Interviewer: The target is an SMc04008-like domain-containing protein: MDRLDSIDDAVAAAAFRRLVRHLRHRSDAQNVDLMGLAGFCRNCLSDWVGEAGGLDREEAREAVYGMPYAQWKAQHQRDATPEQLERMADSVKKNG

The starting minibinder has 92 residues: QSLANMTKKEREKSMVKELLQIVEDHHKNGRFYEFDTEEEIKLLLEVYARRNGLNPKDVSFLPELVKKYYEAVQNDDAEGLIKYIKKLIKKV

The predicted pose of the binder on its target:
Amino acid sequence: MDRLDSIDDAVAAAAFRRLVRHLRHRSDAQNVDLMGLAGFCRNCLSDWVGEAGGLDREEAREAVYGMPYAQWKAQHQRDATPEQLERMADSVKKNG
Amino acid sequence: QSLANMTKKEREKSMVKELLQIVEDHHKNGRFYEFDTEEEIKLLLEVYARRNGLNPKDVSFLPELVKKYYEAVQNDDAEGLIKYIKKLIKKV
């Protein structure tokens, strides 16, 4: 049995909320950089929340970002550079 | 098969197949659209062309693919984009 599967739901939820709030604090960490490093980003977390909870796309994004996603992009997201996109392309091949 | 031994058409088909798998994986795993400006989408697709040994300027379908990708992002229509890419694979 994988020990992750035995963690109490309340404990997993507390850890997840801490992860999400940490990512909100680290708004300097661009989604393209997270994709390049680990193959997932805030939008991936949003989609997972939406699937698990039956939320539409905007509701799920607001849960993760703490604001409407368009607002978060305007405040924090910067245009990706070719180098960032190359690292992301390399990284996402490992997801499959 | 190394890119060095592939024709241009084989490289183009490889590019479009790689893109299809990535879009399908993102859609299956949560409808993710990381980039939503036409310029960022163009830069992304140019990266995939270069990864497949192509000069982006020589990829004749690239401008239309950028527009179709951008339209899909604007309309939240990953399924429409996937259908377009599948048809493109048959043409390339």
């Amino acid at each position: 049995m994988d020990r992750l599967d035995s963690i109490d739901d309340a404990v997993a939820a507390a850890a997840f909320r801490r992860l999400v709030r940490h990512l909100r604090h680290r708004s300097d960490a661009q989604n393209v950089d997270l994709m390049g490093l680990a193959g997932f980003c805030r939008n991936c977390l949003s989609d997972w929340v939406g699937e698990a909870g039956g939320l539409d796309r905007e509701e799920a994004r607001e849960a993760v970002y703490g604001m409407p996603y368009a607002q978060w992009k305007a405040q924090h997201q910067r245009d990706a550079t070719p180098e960032q996109l190359e690292r992301m392309a390399d990284s996402v091949k490992k997801n499959g | 098969q190394s890119l060095a031994n592939m024709t241009k058409k084989e490289r183009e088909k490889s590019m479009v197949k790689e893109l299809l798998q990535i879009v399908e994986d993102h859609h299956k795993n949560g409808r993710f659209y990381e980039f939503d400006t036409e310029e960022e989408i163009k830069l992304l697709l140019e990266v995939y062309a270069r990864r497949n040994g192509l000069n982006p300027k020589d990829v004749s379908f690239l401008p239309e693919l950028v527009k179709k990708y951008y339209e899909a992002v604007q309309n939240d229509d990953a399924e429409g984009l996937i259908k377009y890419i599948k048809k493109l694979i048959k043409k390339v």

Where do they meet?

Designer: The binder's second helix lies against target Leu85, Glu86 and Ala89, while the preceding loop reaches target Met35 and Lys73. All structures and changes in binding here come from computation, not measurement.

Interviewer: What about lysine in place of Arg31, in that binder loop?

Designer: Arg31 only grazes target Asp47, Arg57 and Arg61. The design ranks level with the start, which remains the current lead. Lysine just brushes Asp47, so one loosely engaged positive charge probably substitutes for another.

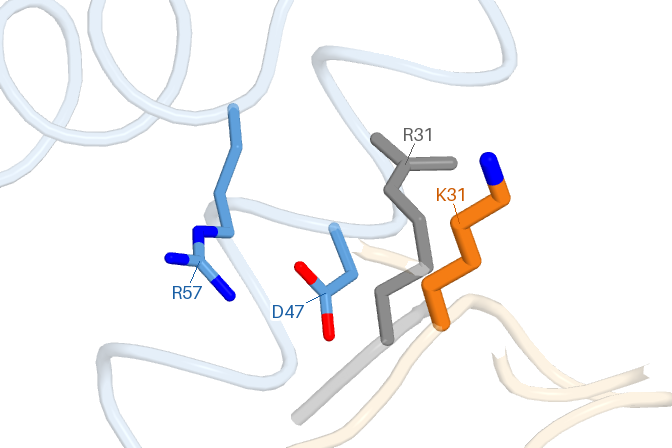
Lysine in place of Arg31 near target Asp47 and Arg57, with the old side chain gray, the new orange and target residues blue. Throughout, dashed lines are the polar contacts of just the one model drawn; the text follows the consensus of the predictions, so the two can differ.

Interviewer: And glutamine in place of Tyr33, with proline in place of Asp36?

Designer: Within the loop, Tyr33 skims target Asn43, and Asp36 forms a salt bridge with target Lys73. The pair ranks lower. The binder cannot be placed reliably, so contacts offer no explanation.

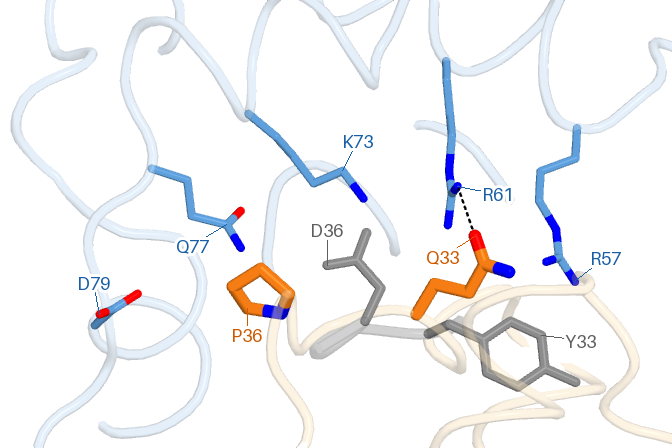
Glutamine and proline in place of Tyr33 and Asp36, with target Arg57, Arg61 and Lys73.

Interviewer: Tyrosine in place of Asp25, on the binder's first helix?

Designer: Asp25 has no lasting contact with the target. The swap is predicted to boost binding and gives the current lead. The ring rests against target Asn95 and Gly96, probably extending the interface.

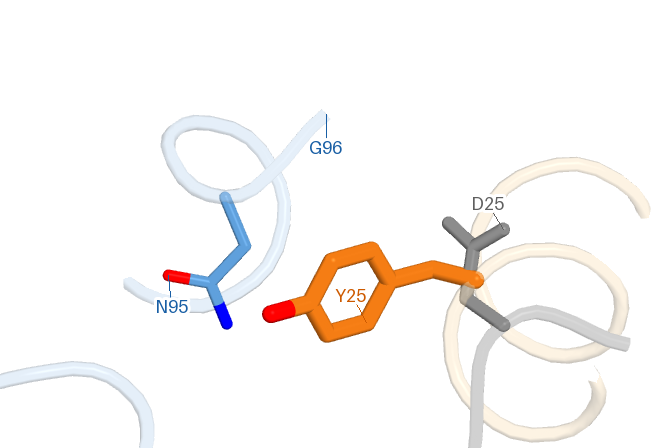
Tyrosine in place of Asp25, with target Asn95 and Gly96.

Interviewer: Phenylalanine in place of Tyr25, plus arginine in place of Ile22?

Designer: Tyr25 covers those two residues, and Ile22, a turn away, meets target Val92 and Lys93. The calculation disfavors the pair. Phenylalanine keeps only Asn95 and arginine only Val92, so either loss of packing could matter.

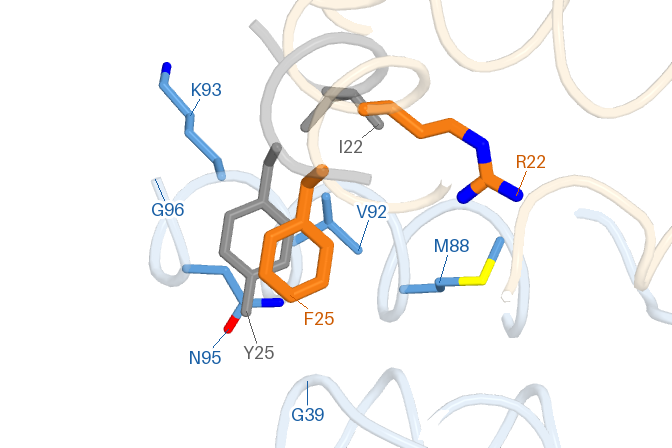
Phenylalanine and arginine in place of Tyr25 and Ile22, with target Val92, Lys93, Asn95 and Gly96.

Interviewer: What does methionine in place of Arg31 do?

Designer: Arg31 now hydrogen-bonds through its backbone to target Asp47, but sits near the similarly charged target Arg57. Methionine comes out ahead in the prediction and joins Tyr25 in the current lead. It nestles against target Phe40, Cys44 and Trp48, and the binder shifts, bringing its Tyr33 onto target Val32 and Cys41. Trading repulsion for hydrophobic contact likely helps.

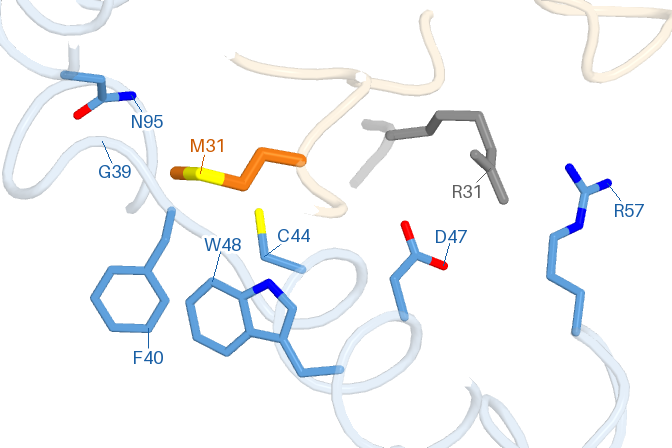
Methionine in place of Arg31, with target Phe40, Cys44, Trp48 and Arg57.

Interviewer: Aspartate in place of Tyr33?

Designer: That ring now touches target Asn31, Val32, Met35, Cys41 and Met88, and hydrogen-bonds to the Val32 backbone. The result is a predicted loss. The binder moves and aspartate pairs with target Arg61, apparently too little to repay the lost packing.

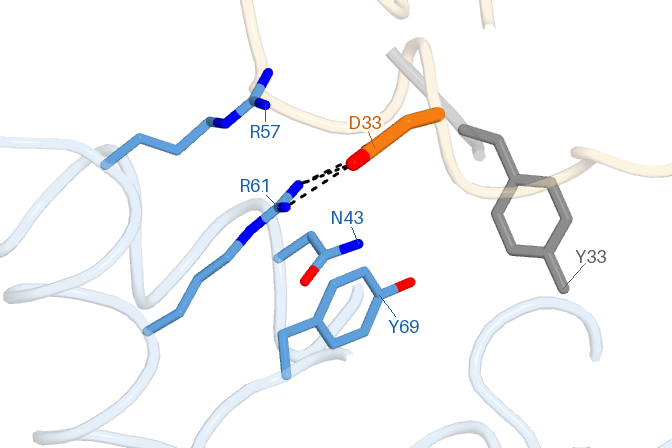
Aspartate in place of Tyr33 near target Arg57 and Arg61, with the old binder overlaid on the new pose.

Interviewer: Glutamate in place of Tyr33, with serine in place of Gly30?

Designer: Tyr33 occupies that same patch, while the loop's Gly30 lightly touches target Cys44, Asp47 and Trp48. This design ranks far lower. In a shifted pose, serine hydrogen-bonds to Asp47 and glutamate bridges to target Arg57 and Arg61. Lost ring packing or reduced loop flexibility may outweigh those bonds.

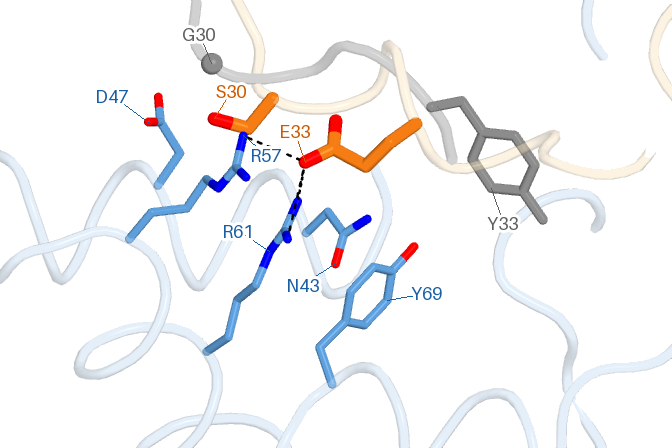
Glutamate and serine in place of Tyr33 and Gly30 near target Asp47, Arg57 and Arg61, with the old binder overlaid.

Interviewer: How about proline in place of Tyr33?

Designer: Again the starting point is the ring's broad contact around target Met35. Proline is disfavored by the calculation. The binder repositions and proline meets only target Arg57, so leaving the hydrophobic patch is a plausible cost.

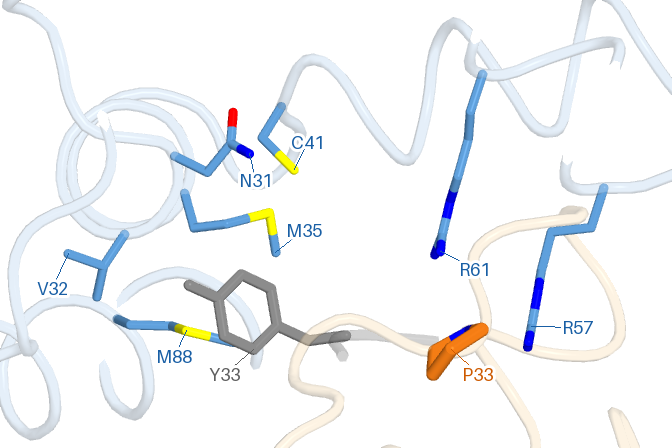
Proline in place of Tyr33, with target Val32, Met35, Arg57 and Met88.

Interviewer: Tryptophan in place of Ile22, and glutamate in place of Tyr48?

Designer: Ile22 now hardly reaches target Val92 and Lys93, while Tyr48, on the second helix, leans on target Ala89. The predicted loss is large. Tryptophan contacts Val92, but glutamate nearly loses Ala89. A charge may suit that nonpolar spot poorly, though tryptophan's bulk could also contribute.

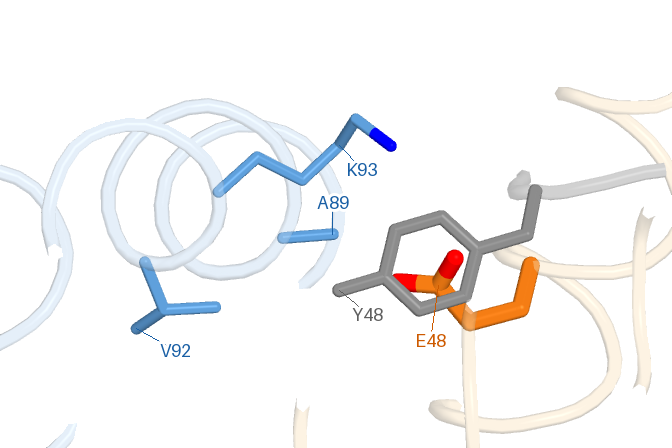
Glutamate in place of Tyr48, with target Ala89, Val92 and Lys93.

Interviewer: Phenylalanine in place of His26, on the first helix?

Designer: His26 lies against target Val92 and hydrogen-bonds to target Asn95. The design comes out behind in the prediction. Phenylalanine meets target Met88 in an altered pose, and its inability to form that bond may explain the drop.

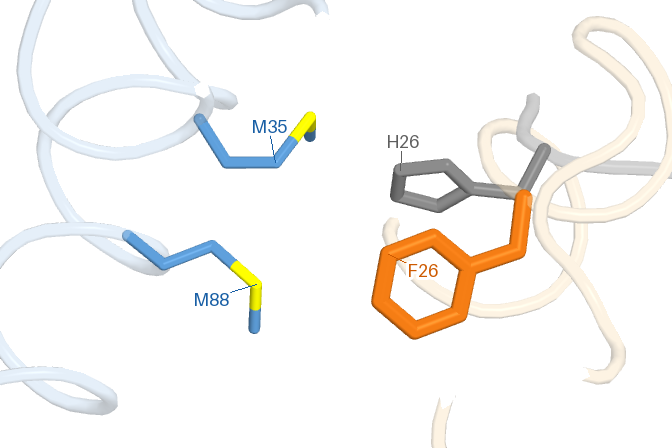
Phenylalanine in place of His26 near target Met35 and Met88, with the old binder overlaid.

Interviewer: Arginine in place of Met31, with tryptophan in place of Leu43?

Designer: Met31 contacts target Phe40, Cys44 and Trp48; Leu43, on the second helix, contacts target Pro82 and Leu85. Together the swaps are predicted to diminish binding greatly. Arginine lies along target Asn43, Cys44 and Asp47, and tryptophan against target Asp79. Both give up hydrophobic partners, so either could be responsible.

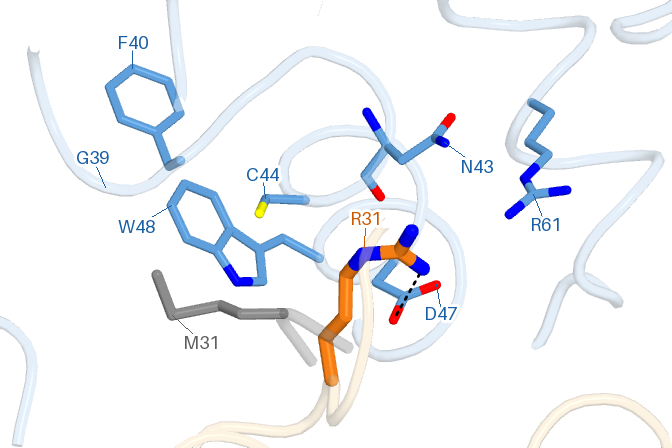
Arginine in place of Met31, with target Phe40, Asn43, Cys44, Asp47 and Trp48.

Interviewer: And methionine in place of Tyr33?

Designer: Tyrosine spans the patch that includes target Val32, Met35 and Met88. The prediction is essentially unchanged, and the current lead stays. Methionine retains Met35 and Met88, suggesting that hydrophobic contact supplies much of tyrosine's value.

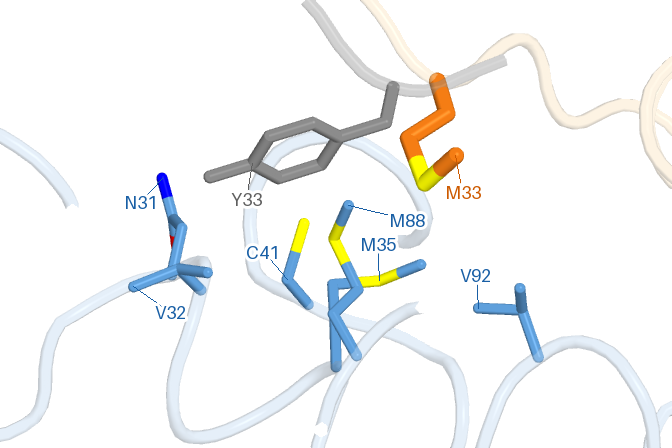
Methionine in place of Tyr33, with target Val32, Met35 and Met88.

Interviewer: Serine in place of Gly30, with leucine in place of Tyr48?

Designer: Gly30 skirts target Cys44, Asp47 and Trp48, and Tyr48 covers target Ala89. The calculation strongly disfavors this design. Serine hydrogen-bonds to target Glu51, while leucine finds no stable partner. Glycine's flexibility, tyrosine's reach or both may be missed.

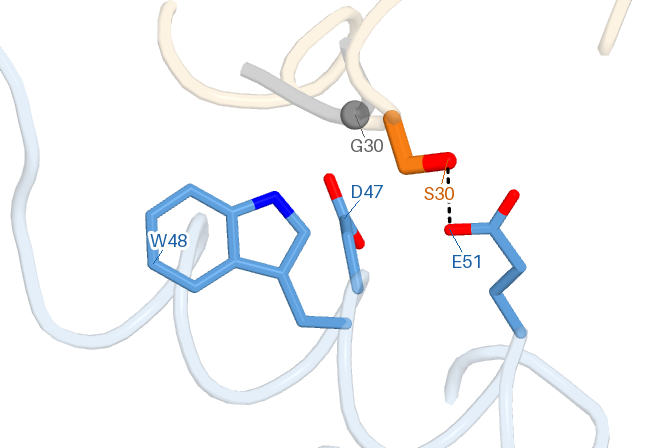
Serine in place of Gly30, with target Asp47, Trp48 and Glu51.

Interviewer: Tyrosine in place of Phe35?

Designer: This loop residue sits against target Leu85 and Met88. Tyrosine ranks far lower. It keeps both partners, but the binder shifts, and its His26 and Tyr33 lose hydrogen bonds. The added hydroxyl may be hard to accommodate on a nonpolar surface.

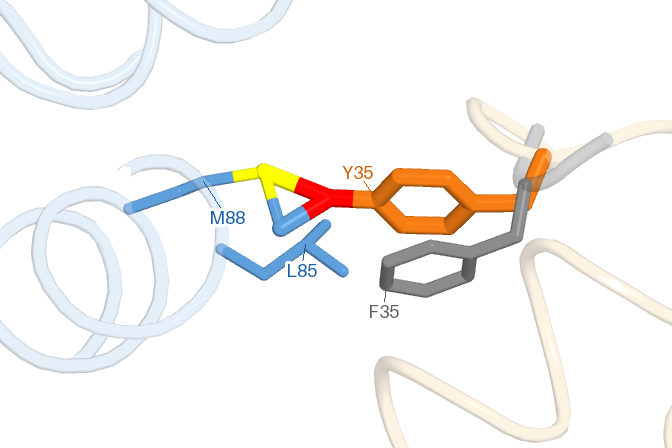
Tyrosine in place of Phe35, with target Leu85 and Met88.

Interviewer: Asparagine in place of Glu40, on the second helix?

Designer: Glu40 touches target Ala80 and Leu85 and hydrogen-bonds to the Ala80 backbone, close to the negative target Asp79. Asparagine comes out far behind in the prediction. It scarcely reaches those residues, and the pose changes. It removes the repulsion but is probably too short to keep the bond.

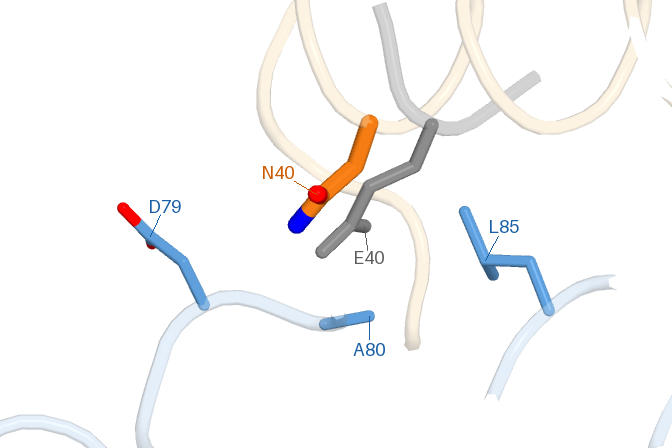
Asparagine in place of Glu40, with target Asp79, Ala80 and Leu85.

Interviewer: Alanine in place of Met31, plus valine in place of Ile41?

Designer: Met31 engages target Phe40, Cys44 and Trp48, whereas Ile41, on the second helix, has no regular target partner. This is a predicted loss. Alanine merely brushes target Asp47 and valine adds no contact. Lost methionine packing is the likelier cause, though the swaps aren't separated.

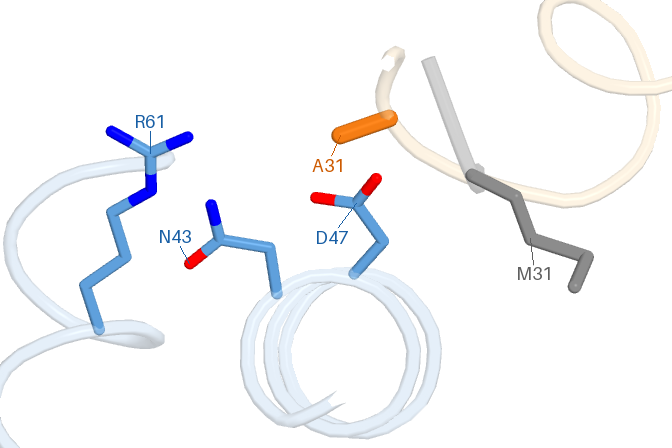
Alanine in place of Met31 near target Asn43, Asp47 and Arg61, with the old binder overlaid.

Interviewer: What about phenylalanine in place of Met31?

Designer: Methionine has those same three partners. The design ranks lower. Phenylalanine keeps target Cys44 and Trp48 but loses Phe40 as the binder shifts, so a rigid ring may fit less well than a flexible chain.

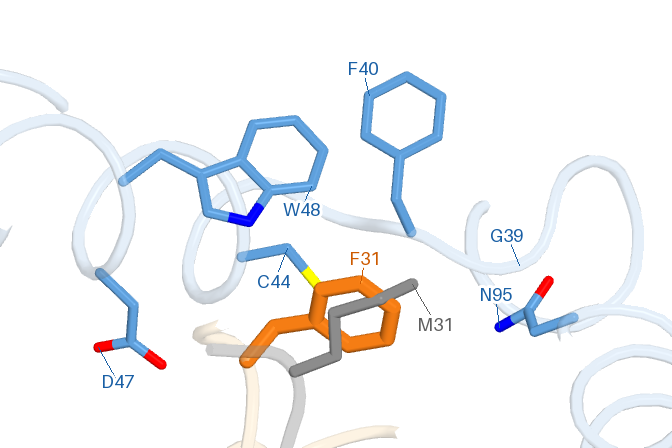
Phenylalanine in place of Met31, with target Phe40, Cys44 and Trp48.

Interviewer: Aspartate in place of Tyr33, together with glutamine in place of Glu40?

Designer: Tyr33 holds the patch around target Met35, and Glu40 bonds to target Ala80 beside Asp79. The pair is favored by the calculation and becomes the current lead. The binder resettles, with Asp33 forming salt bridges to target Arg57 and Arg61 and a backbone hydrogen bond to target Lys73. Gln40 keeps the Ala80 bond and lies against Asp79, probably preserving reach without repulsion. Since Asp33 alone ranks lower, glutamine makes the difference in that setting, though its effect alongside Tyr33 is unknown.

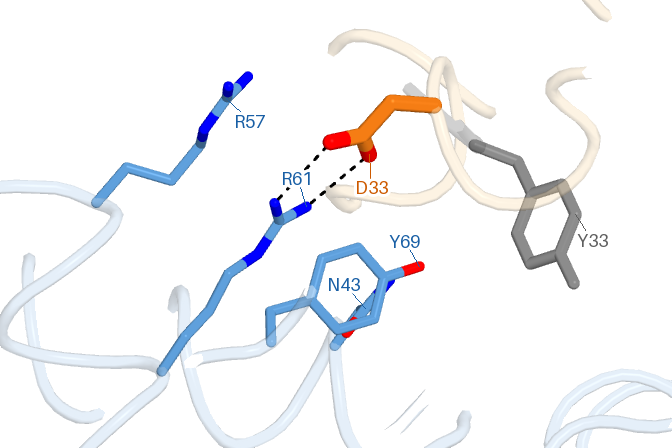
Aspartate in place of Tyr33 near target Arg57, Arg61 and Tyr69, with the old binder overlaid.

Interviewer: Lysine in place of Ala72?

Designer: Ala72, on the binder's third helix, makes no sustained target contact. The design ranks about the same, so the current lead stands. Lysine finds no partner either, presumably because it lies outside the interface.

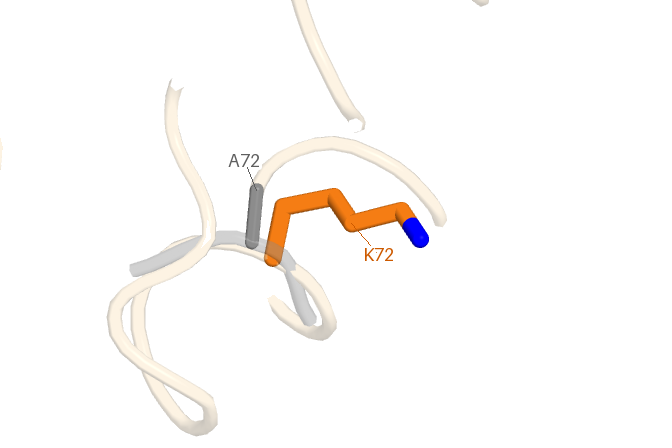
Lysine in place of Ala72, with no target residue near enough to draw.

Interviewer: Which design ranks highest overall?

Designer: The one carrying Tyr25, Met31, Asp33 and Gln40, which ranks far above the start and has a confidently predicted interface: QSLANMTKKEREKSMVKELLQIVEYHHKNGMFDEFDTEEQIKLLLEVYARRNGLNPKDVSFLPELVKKYYEAVQNDDAEGLIKYIKKLIKKV

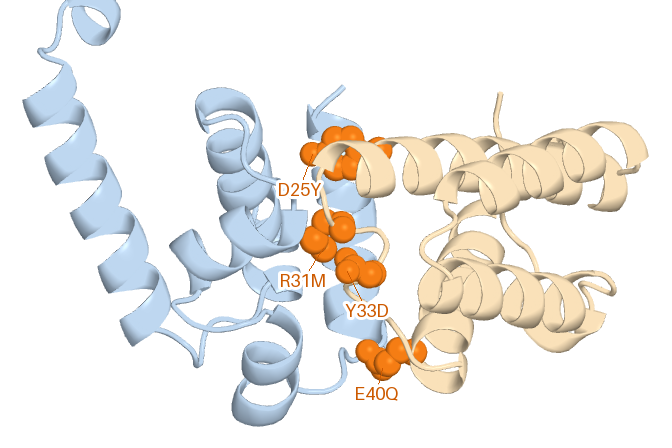
The whole complex, with the target pale blue, the binder pale orange and the side chains that differ from the start as orange spheres.

Interviewer: So what does this target want from a binder?

Designer: On the first helix, the predictions favor tyrosine at 25, near target Asn95, and histidine over phenylalanine at 26. In the loop, they favor flexible, hydrophobic methionine at 31, which ends up against target Met35 and Cys41, and phenylalanine at 35 against target Leu85 and Met88. Position 33 can offer tyrosine or methionine to the hydrophobic patch or, alongside Gln40, aspartate to the target's arginines. Position 40 appears to suit a neutral side chain long enough to bond to target Ala80.

They disfavor a hydroxyl at 35, asparagine at 40, arginine or phenylalanine at 31, and proline at 33. Keeping binder Ile22, Gly30, Asp36, Leu43 and Tyr48 also looks prudent, although that evidence comes only from paired swaps.